Changes to an antibody Fv modelled against serine acetyltransferase

The target, serine acetyltransferase from Bacillota (possibly a single domain of it): MNSIDSGLSIAHYGLLTIGNCKIGKNCRIQEGVNIGSTSGDIKAATIGDNVFVGTGAKIIGNIKIADNVVIGAGSVVTKSILEEGVTYAGVPARKISNNDSKKFIDSRLID

The starting Fv, with its heavy (HC) and light (LC) chains each numbered sequentially: VH: EVQLVESGGGLMRPGGSLKLSCAASGFTFSSYDMSWVRQTPEKRLEWVAYIFYDGDEKYYADTEKGRFTISRDNAKNTLYLQLSSLKIEDTAMYYCVRDEKGQPDLLYWGQGTSVTVSS VL: DIKMTQSPSSMYASLGERVTFTCKASQDVSNFVSWFQQRPGKSPKTLIYRASNLLDGVPSRFSGSGSGQDYSLTISSLEYEDMGVYFCLQTYSAPFTFGGGTKLELK

Predicted starting complex, target first:
Amino acid sequence: MNSIDSGLSIAHYGLLTIGNCKIGKNCRIQEGVNIGSTSGDIKAATIGDNVFVGTGAKIIGNIKIADNVVIGAGSVVTKSILEEGVTYAGVPARKISNNDSKKFIDSRLID
Amino acid sequence: EVQLVESGGGLMRPGGSLKLSCAASGFTFSSYDMSWVRQTPEKRLEWVAYIFYDGDEKYYADTEKGRFTISRDNAKNTLYLQLSSLKIEDTAMYYCVRDEKGQPDLLYWGQGTSVTVSS
Amino acid sequence: DIKMTQSPSSMYASLGERVTFTCKASQDVSNFVSWFQQRPGKSPKTLIYRASNLLDGVPSRFSGSGSGQDYSLTISSLEYEDMGVYFCLQTYSAPFTFGGGTKLELK
Repeated sequence: MNSIDSGLSIAHYGLLTIGNCKIGKNCRIQEGVNIGSTSGDIKAATIGDNVFVGTGAKIIGNIKIADNVVIGAGSVVTKSILEEGVTYAGVPARKISNNDSKKFIDSRLID
Repeated sequence: EVQLVESGGGLMRPGGSLKLSCAASGFTFSSYDMSWVRQTPEKRLEWVAYIFYDGDEKYYADTEKGRFTISRDNAKNTLYLQLSSLKIEDTAMYYCVRDEKGQPDLLYWGQGTSVTVSS
Repeated sequence: DIKMTQSPSSMYASLGERVTFTCKASQDVSNFVSWFQQRPGKSPKTLIYRASNLLDGVPSRFSGSGSGQDYSLTISSLEYEDMGVYFCLQTYSAPFTFGGGTKLELK
């Protein structure tokens, strides 16, 4: 009954996407980012709108990331971020400021 | 068979403090996230606070800004809400609510404990 | 904060009727909507989570639907025990916010 097997084939790219994974509008996800499930779960993260994910960050598990969040480079996010418009960084990721993602995302709204 | 039993409510004066407890049984308490929700005398429901399964991170509604503290003791299967600097508007029935990890759907509710703040 | 609007504040229906409750979010909440029933004198009870998932033990006459900003709870055939107040909730982002409720009265 476990969904884990399809995720193994994708792990080579460092990004795991399961059918329940959602990424909202206007997100900017830099290189080296992994979005994956845990080995007992088929779901990966549900990521809101206008989220910035810095280079090499890891977002692991069936967790939710609120709108307008910044995830710092190299961070490891293992718990949901339920507050909008904040910055998380570190291993494990913690809130480090109330700065939202606007400055990172506004340049992408030109299209 | 999930059971959540709140206690510790009572009659308080403004400025007082009170600690609510929620005894959990019928499930592995340390595997679940928890919330407190209150219902005002006008019957409005208000989410109060959320705590992750390991107690490490917490979220609070803006209205109690810094006055309330959610905590848990996983060894005792107990959730807590420390109410401080109580105001008349904190009068409500307080409910303990269980959720799946990272999934704040508010799935299983306790029976509630009543807090009345009056001068 | 995301506002959840329920209207009307009360409604009447007869036993056996189909009843639909509506809830409108002030923004897209991506199906992070729960529905609760509160019978007179009782604590709230969750019926539906994530817009359409029926919680185990809830009668199959209850169903949820919707997307984006617009969500509905339906009772396919009203029973006497369904009397009470029905609330919606968004859990898309903190602070999580409830609708004002719709009271269902029989007759």

All complexes were modelled, so both the structures and the binding outcomes are predictions rather than measurements.

1. For HC Y53W, the predicted outcome was essentially no change in affinity. HC Tyr53, in CDR-H2, lay against target Lys79, and tryptophan did the same. Either ring can cover the aliphatic part of a lysine, and the larger one apparently found nothing more to hold. The starting design remained the reference.

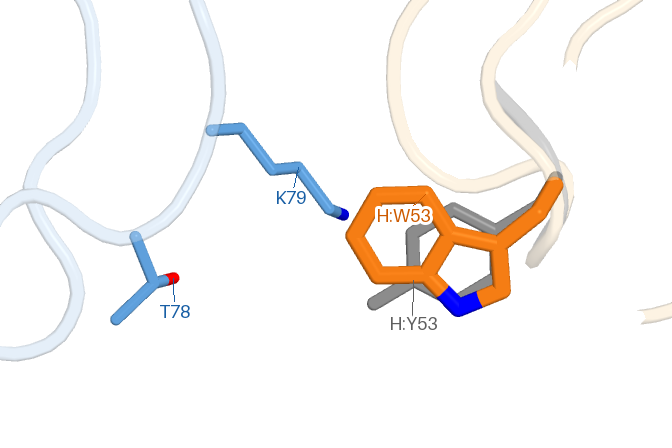
HC Y53W beside target Thr78 and Lys79, with the old side chain in gray, the new one in orange and target residues in blue. Throughout, dashed lines are the polar contacts of just the one model drawn; only those that persist from model to model count as bonds in the text.

2. On HC Y59N + HC P104I, the computed verdict was a loss. HC Tyr59, in CDR-H2, had rested on target Leu82 and Glu83 and hydrogen-bonded to the Leu82 backbone and to Tyr88. The much shorter asparagine only grazed Glu83. In CDR-H3, isoleucine kept the proline's contact with Leu82. Losing the tyrosine seemed the likelier cause, although replacing a proline can also loosen a loop. Neither change was kept.

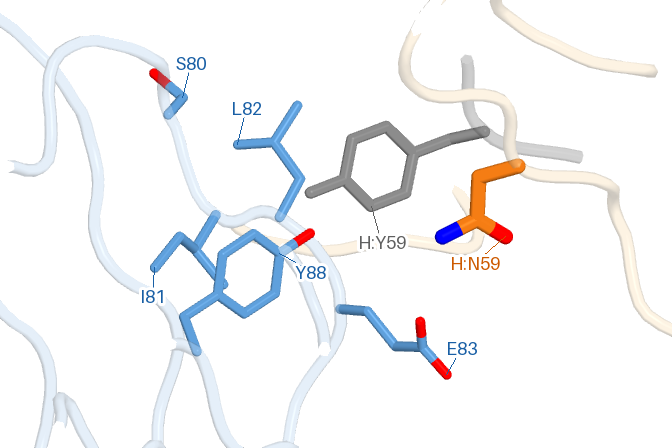
HC Y59N with target Ser80 through Glu83 and Tyr88.

3. LC F32Y + LC A94G was predicted to impair binding severely. In CDR-L1, tyrosine sat on target Thr46 and Lys64 as phenylalanine had, and added a hydrogen bond to Thr46. In CDR-L3, however, glycine lost the alanine's backbone-to-backbone hydrogen bond with target Leu82, and HC Pro104 came away from Leu82 as well. A more flexible backbone may have undermined that anchor, but the tyrosine could not be cleared of blame. The reference stood.

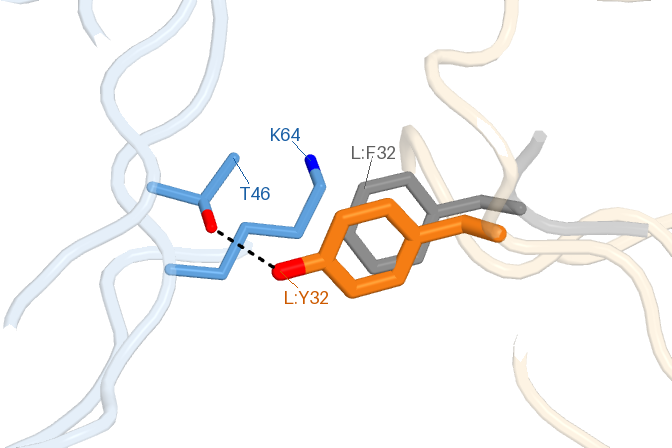
LC F32Y with target Thr46 and Lys64.

4. In the LC S93D variant, predicted recognition of the target was far poorer than in the reference. LC Ser93, in CDR-L3, had nestled against target Glu84 and hydrogen-bonded to it. The variant could not be placed reliably on the target, so its contacts were unknown. Plausibly the site needed a small hydrogen-bond donor, and aspartate instead set one carboxylate against another. Serine stayed.

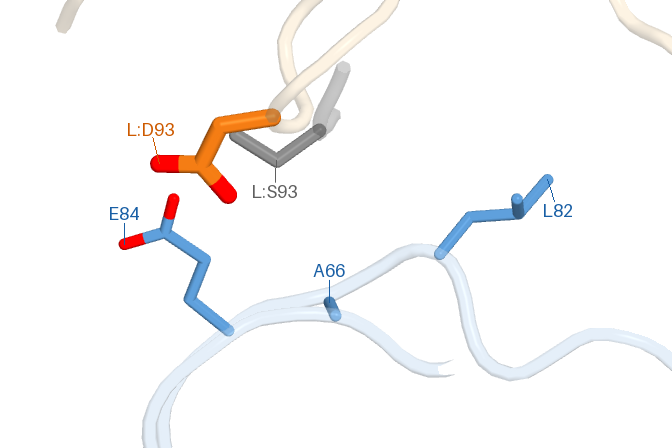
LC S93D, laid onto the earlier design's pose, with target Ala66, Leu82 and Glu84.

5. HC Q103W + LC F32E pushed predicted binding upward. In CDR-H3, tryptophan preserved the glutamine's hydrogen bond to the backbone of target Asn62 and spread over Thr46 and Lys64, the residues LC Phe32 had covered. LC Glu32 stayed against Lys64 and formed a salt bridge with it. The backbone of LC Thr91 also bonded to Lys64, while LC Tyr92 stopped leaning on that lysine and HC Pro104 left target Leu82. The changes looked complementary, one supplying the ring and the other the countercharge, though neither was tested alone. This variant became the reference.

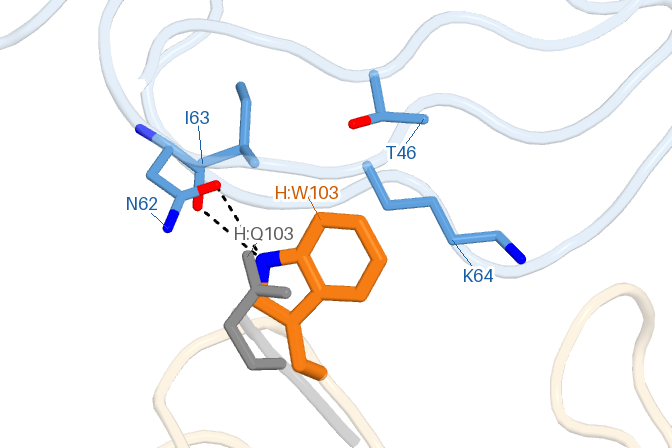
HC Q103W with target Thr46, Asn62, Ile63 and Lys64.

6. HC E57D + HC W103L was probably a worse binder, by prediction. In CDR-H2, aspartate traded the glutamate's packing and hydrogen bond with target Tyr88 for salt bridges to Lys79 and Arg94, but HC Asp56 lost its own bridge to Lys79. HC Leu103 merely brushed target Asn62, giving up the indole's hydrogen bond and its cover of Thr46 and Lys64. LC Glu32 also let go of Lys64, suggesting that the tryptophan had helped hold that lysine in place. Both changes were dropped.

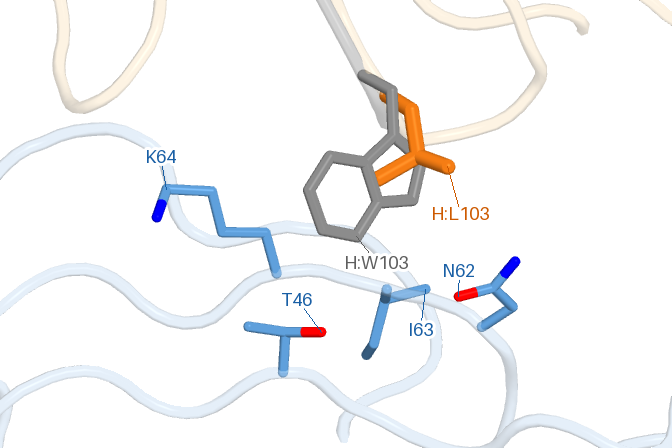
HC W103L with target Thr46, Asn62, Ile63 and Lys64.

7. For HC F52W, the predicted outcome was a large loss of affinity. Both rings lay on target Lys79 and Ser80, so the contacts did not explain it. The indole may have been too bulky for this part of CDR-H2. HC Phe52 was retained.

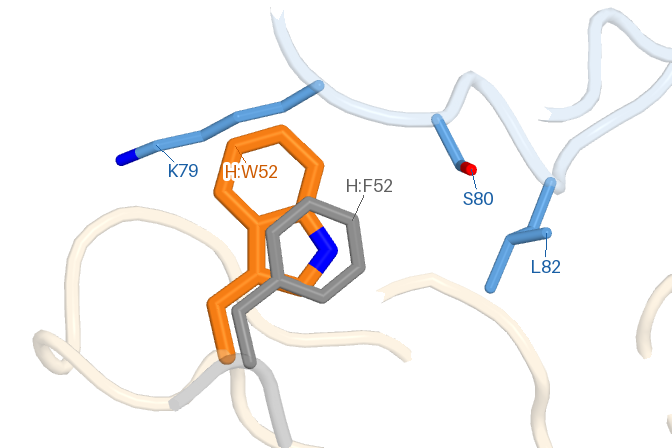
HC F52W with target Lys79, Ser80 and Leu82.

8. On LC V29I + LC A94V, the computed verdict was a gain. LC Ala94 had only a marginal contact with target Leu82 in the current reference, whereas valine packed against it, and HC Trp103 additionally reached target Ile63. Neither residue at LC position 29, in CDR-L1, made a lasting target contact. Better hydrophobic cover of Leu82 was the simplest reading, although the isoleucine could have helped indirectly by supporting its loop. Both changes entered the reference.

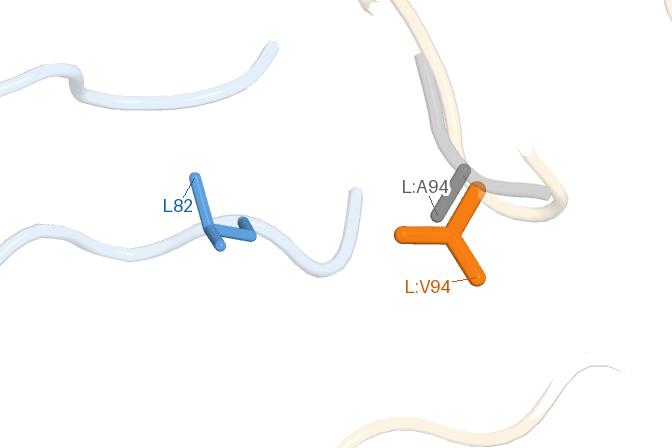
LC A94V with target Leu82.

9. HC G102N was predicted to improve binding. The CDR-H3 glycine had offered only a backbone hydrogen bond to target Ser80. Asparagine kept it, added a side-chain bond to the Ser80 backbone, and fitted against Ile63, Lys79 and Ser80. Nearby, LC Val94 made the backbone bond to target Leu82, LC Ser93 settled against Glu84, and HC Tyr59 took over the bond to Tyr88 from HC Glu57, while HC Trp103 released Ile63. A compact amide apparently filled a gap and satisfied exposed backbone at once. This variant became the reference.

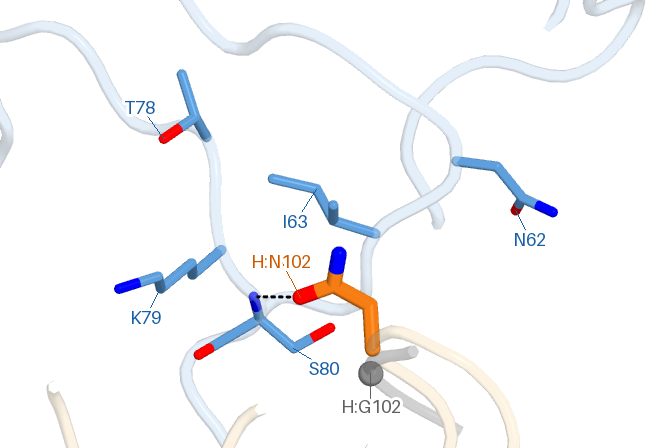
HC G102N with target Asn62, Ile63, Thr78, Lys79 and Ser80.

10. In the HC Y50A + LC Y92T variant, predicted recognition was poorer than in the reference. Alanine removed the CDR-H2 ring that had rested on target Leu82, although HC Phe52 picked up a contact there. In CDR-L3, threonine preserved the backbone bond to target Lys64 but lost the tyrosine's packing and hydrogen bond with Asp67. LC Ser30 also lost a hydrogen bond to target Lys22. Either shortened side chain could have accounted for the decline, and both tyrosines stayed.

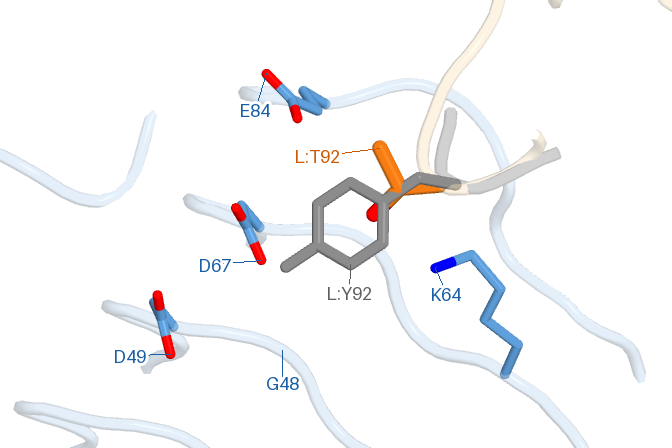
LC Y92T with target Gly48, Asp49, Lys64, Asp67 and Glu84.

11. HC F52E + LC F96G pushed predicted binding downward. Glutamate exchanged the ring's packing on target Lys79 and Ser80 for a salt bridge to Lys79, while glycine removed a CDR-L3 contact with Leu82. HC Tyr59 lost both its hydrogen bonds, and HC Asn102 slipped off Lys79. With HC Asp54 and HC Asp56 already serving that lysine, another acid probably could not repay the loss of two rings. The reference was unchanged.

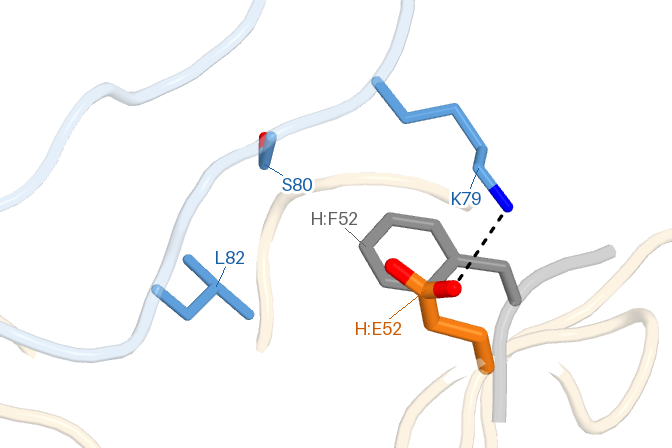
HC F52E with target Lys79, Ser80 and Leu82.

12. HC E57H + LC S93H was probably a much worse binder, by prediction. HC position 57 only skimmed the target around Tyr88 and Arg94, before and after. LC His93 still touched target Glu84 but lacked the serine's hydrogen bond. Together with the aspartate result, this pointed to a need for a small hydroxyl there, although removing an acid near target Arg94 may also have mattered. Neither histidine was kept.

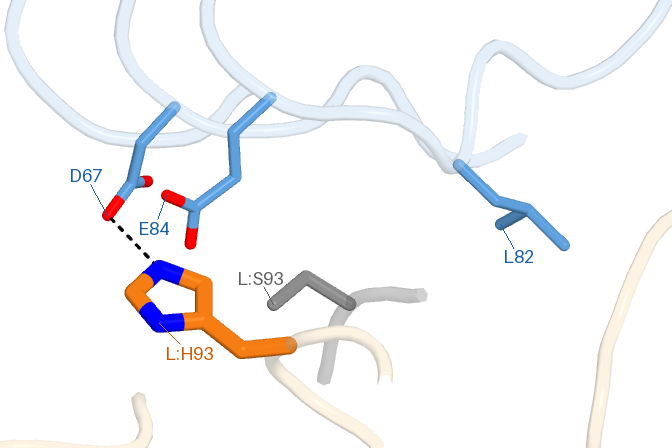
LC S93H with target Asp67, Leu82 and Glu84.

13. For HC Y59R, the predicted outcome was a loss of affinity. Arginine formed a salt bridge with target Glu83 and still bonded to Tyr88, but gave up the tyrosine's packing and its bond to the Leu82 backbone. LC Val94 lost its backbone bond to Leu82 too, and LC Phe96 drew away. As with asparagine, the aromatic ring's hold on Leu82 seemed to be what was missing. HC Tyr59 stayed.

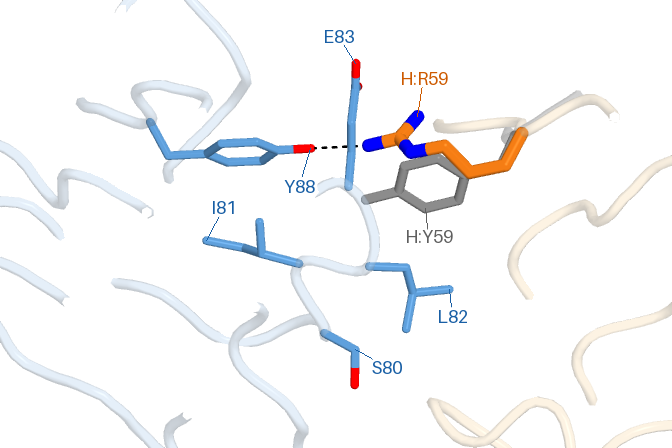
HC Y59R with target Ser80 through Glu83 and Tyr88.

14. On HC F52L + HC N102Y, the computed verdict was a large loss. HC Leu52 reached target Lys79 but no longer Ser80. HC Tyr102 kept the asparagine's packing and main-chain bond, but its side chain bonded to the backbone of target Thr78 instead of Ser80. LC Val94 lost its bond to target Leu82, LC Phe96 its contact there, and HC Tyr59 its bond to Tyr88. The bulky tyrosine may have displaced this target loop, though the leucine's share was unresolved. The reference stood.

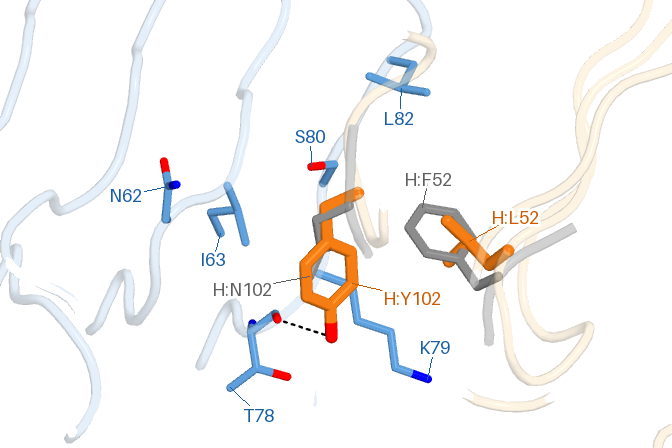
HC N102Y + HC F52L with target Asn62, Ile63, Thr78, Lys79, Ser80 and Leu82.

15. HC Y50F + HC N102S was predicted to impair binding. HC Phe50 lay on target Leu82 as the tyrosine had, although LC Phe96 lost contact there and LC Val94 gained one with Glu83. HC Ser102 retained the contact with target Ile63 and the main-chain bond to Ser80, but neither the side-chain bond nor the packing on Lys79 and Ser80. Serine was probably too short, though the missing hydroxyl at HC position 50 might have contributed. Neither change was carried forward.

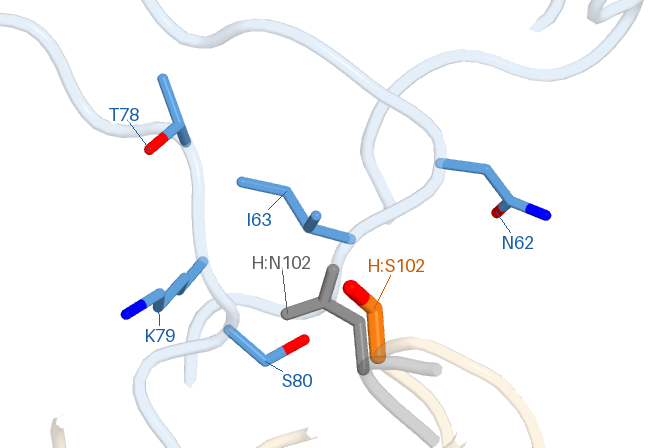
HC N102S with target Asn62, Ile63, Thr78, Lys79 and Ser80.

16. In the HC N102Y + LC E32Y variant, predicted recognition was far poorer than in the reference. HC Tyr102 again directed its side-chain bond to the backbone of target Thr78, and this time also lost the packing on Ser80. LC Tyr32 touched target Lys64 but could not replace the salt bridge. HC Trp103 shifted from target Thr46 toward Asn62 and Ile63, and LC Ser30 released Lys22. Tyrosine at either position had now fared badly in two pairings, suggesting a poor fit, but was never tested alone. The reference was retained.

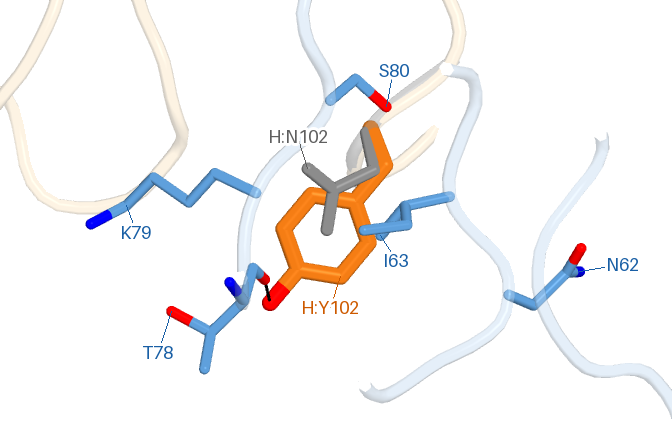
HC N102Y with target Asn62, Ile63, Thr78, Lys79 and Ser80.

The best design was variant 9, carrying HC G102N + HC Q103W + LC V29I + LC F32E + LC A94V. It had a confidently modelled interface and was predicted to bind far better than the start.

Its sequence: VH: EVQLVESGGGLMRPGGSLKLSCAASGFTFSSYDMSWVRQTPEKRLEWVAYIFYDGDEKYYADTEKGRFTISRDNAKNTLYLQLSSLKIEDTAMYYCVRDEKNWPDLLYWGQGTSVTVSS VL: DIKMTQSPSSMYASLGERVTFTCKASQDISNEVSWFQQRPGKSPKTLIYRASNLLDGVPSRFSGSGSGQDYSLTISSLEYEDMGVYFCLQTYSVPFTFGGGTKLELK

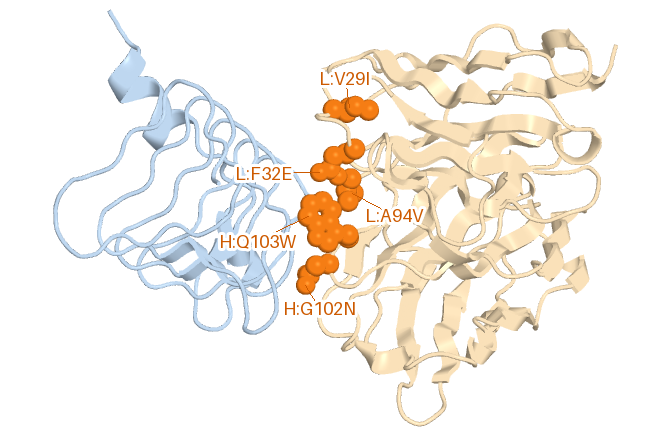
The whole final complex, with the target in pale blue, the binder in pale orange and side chains that differ from the start as orange spheres.

The predictions favored a binder that gripped the target loop from Lys79 to Glu84. Target Leu82 called for a hydrophobic surround of HC Tyr50, HC Tyr59, LC Val94 and LC Phe96, with its backbone hydrogen-bonded. Target Lys79 suited HC Phe52 and a ring at HC position 53 along its stem, with HC Asp54 and HC Asp56 meeting its charge. Target Ser80 favored a mid-sized amide, HC Asn102, and Glu84 a small hydroxyl, LC Ser93. Around target Lys64, the preferred arrangement was a broad ring at HC Trp103, an acid at LC Glu32 and LC Tyr92 reaching Asp67.

The predictions argued against an acid facing target Glu84, extra bulk at HC position 52, and trading HC Tyr59 for a salt bridge. Less certainly, because the changes came in pairs, they also disfavored tyrosine at HC position 102 or LC position 32, and trimming the side chains that enclosed target Leu82.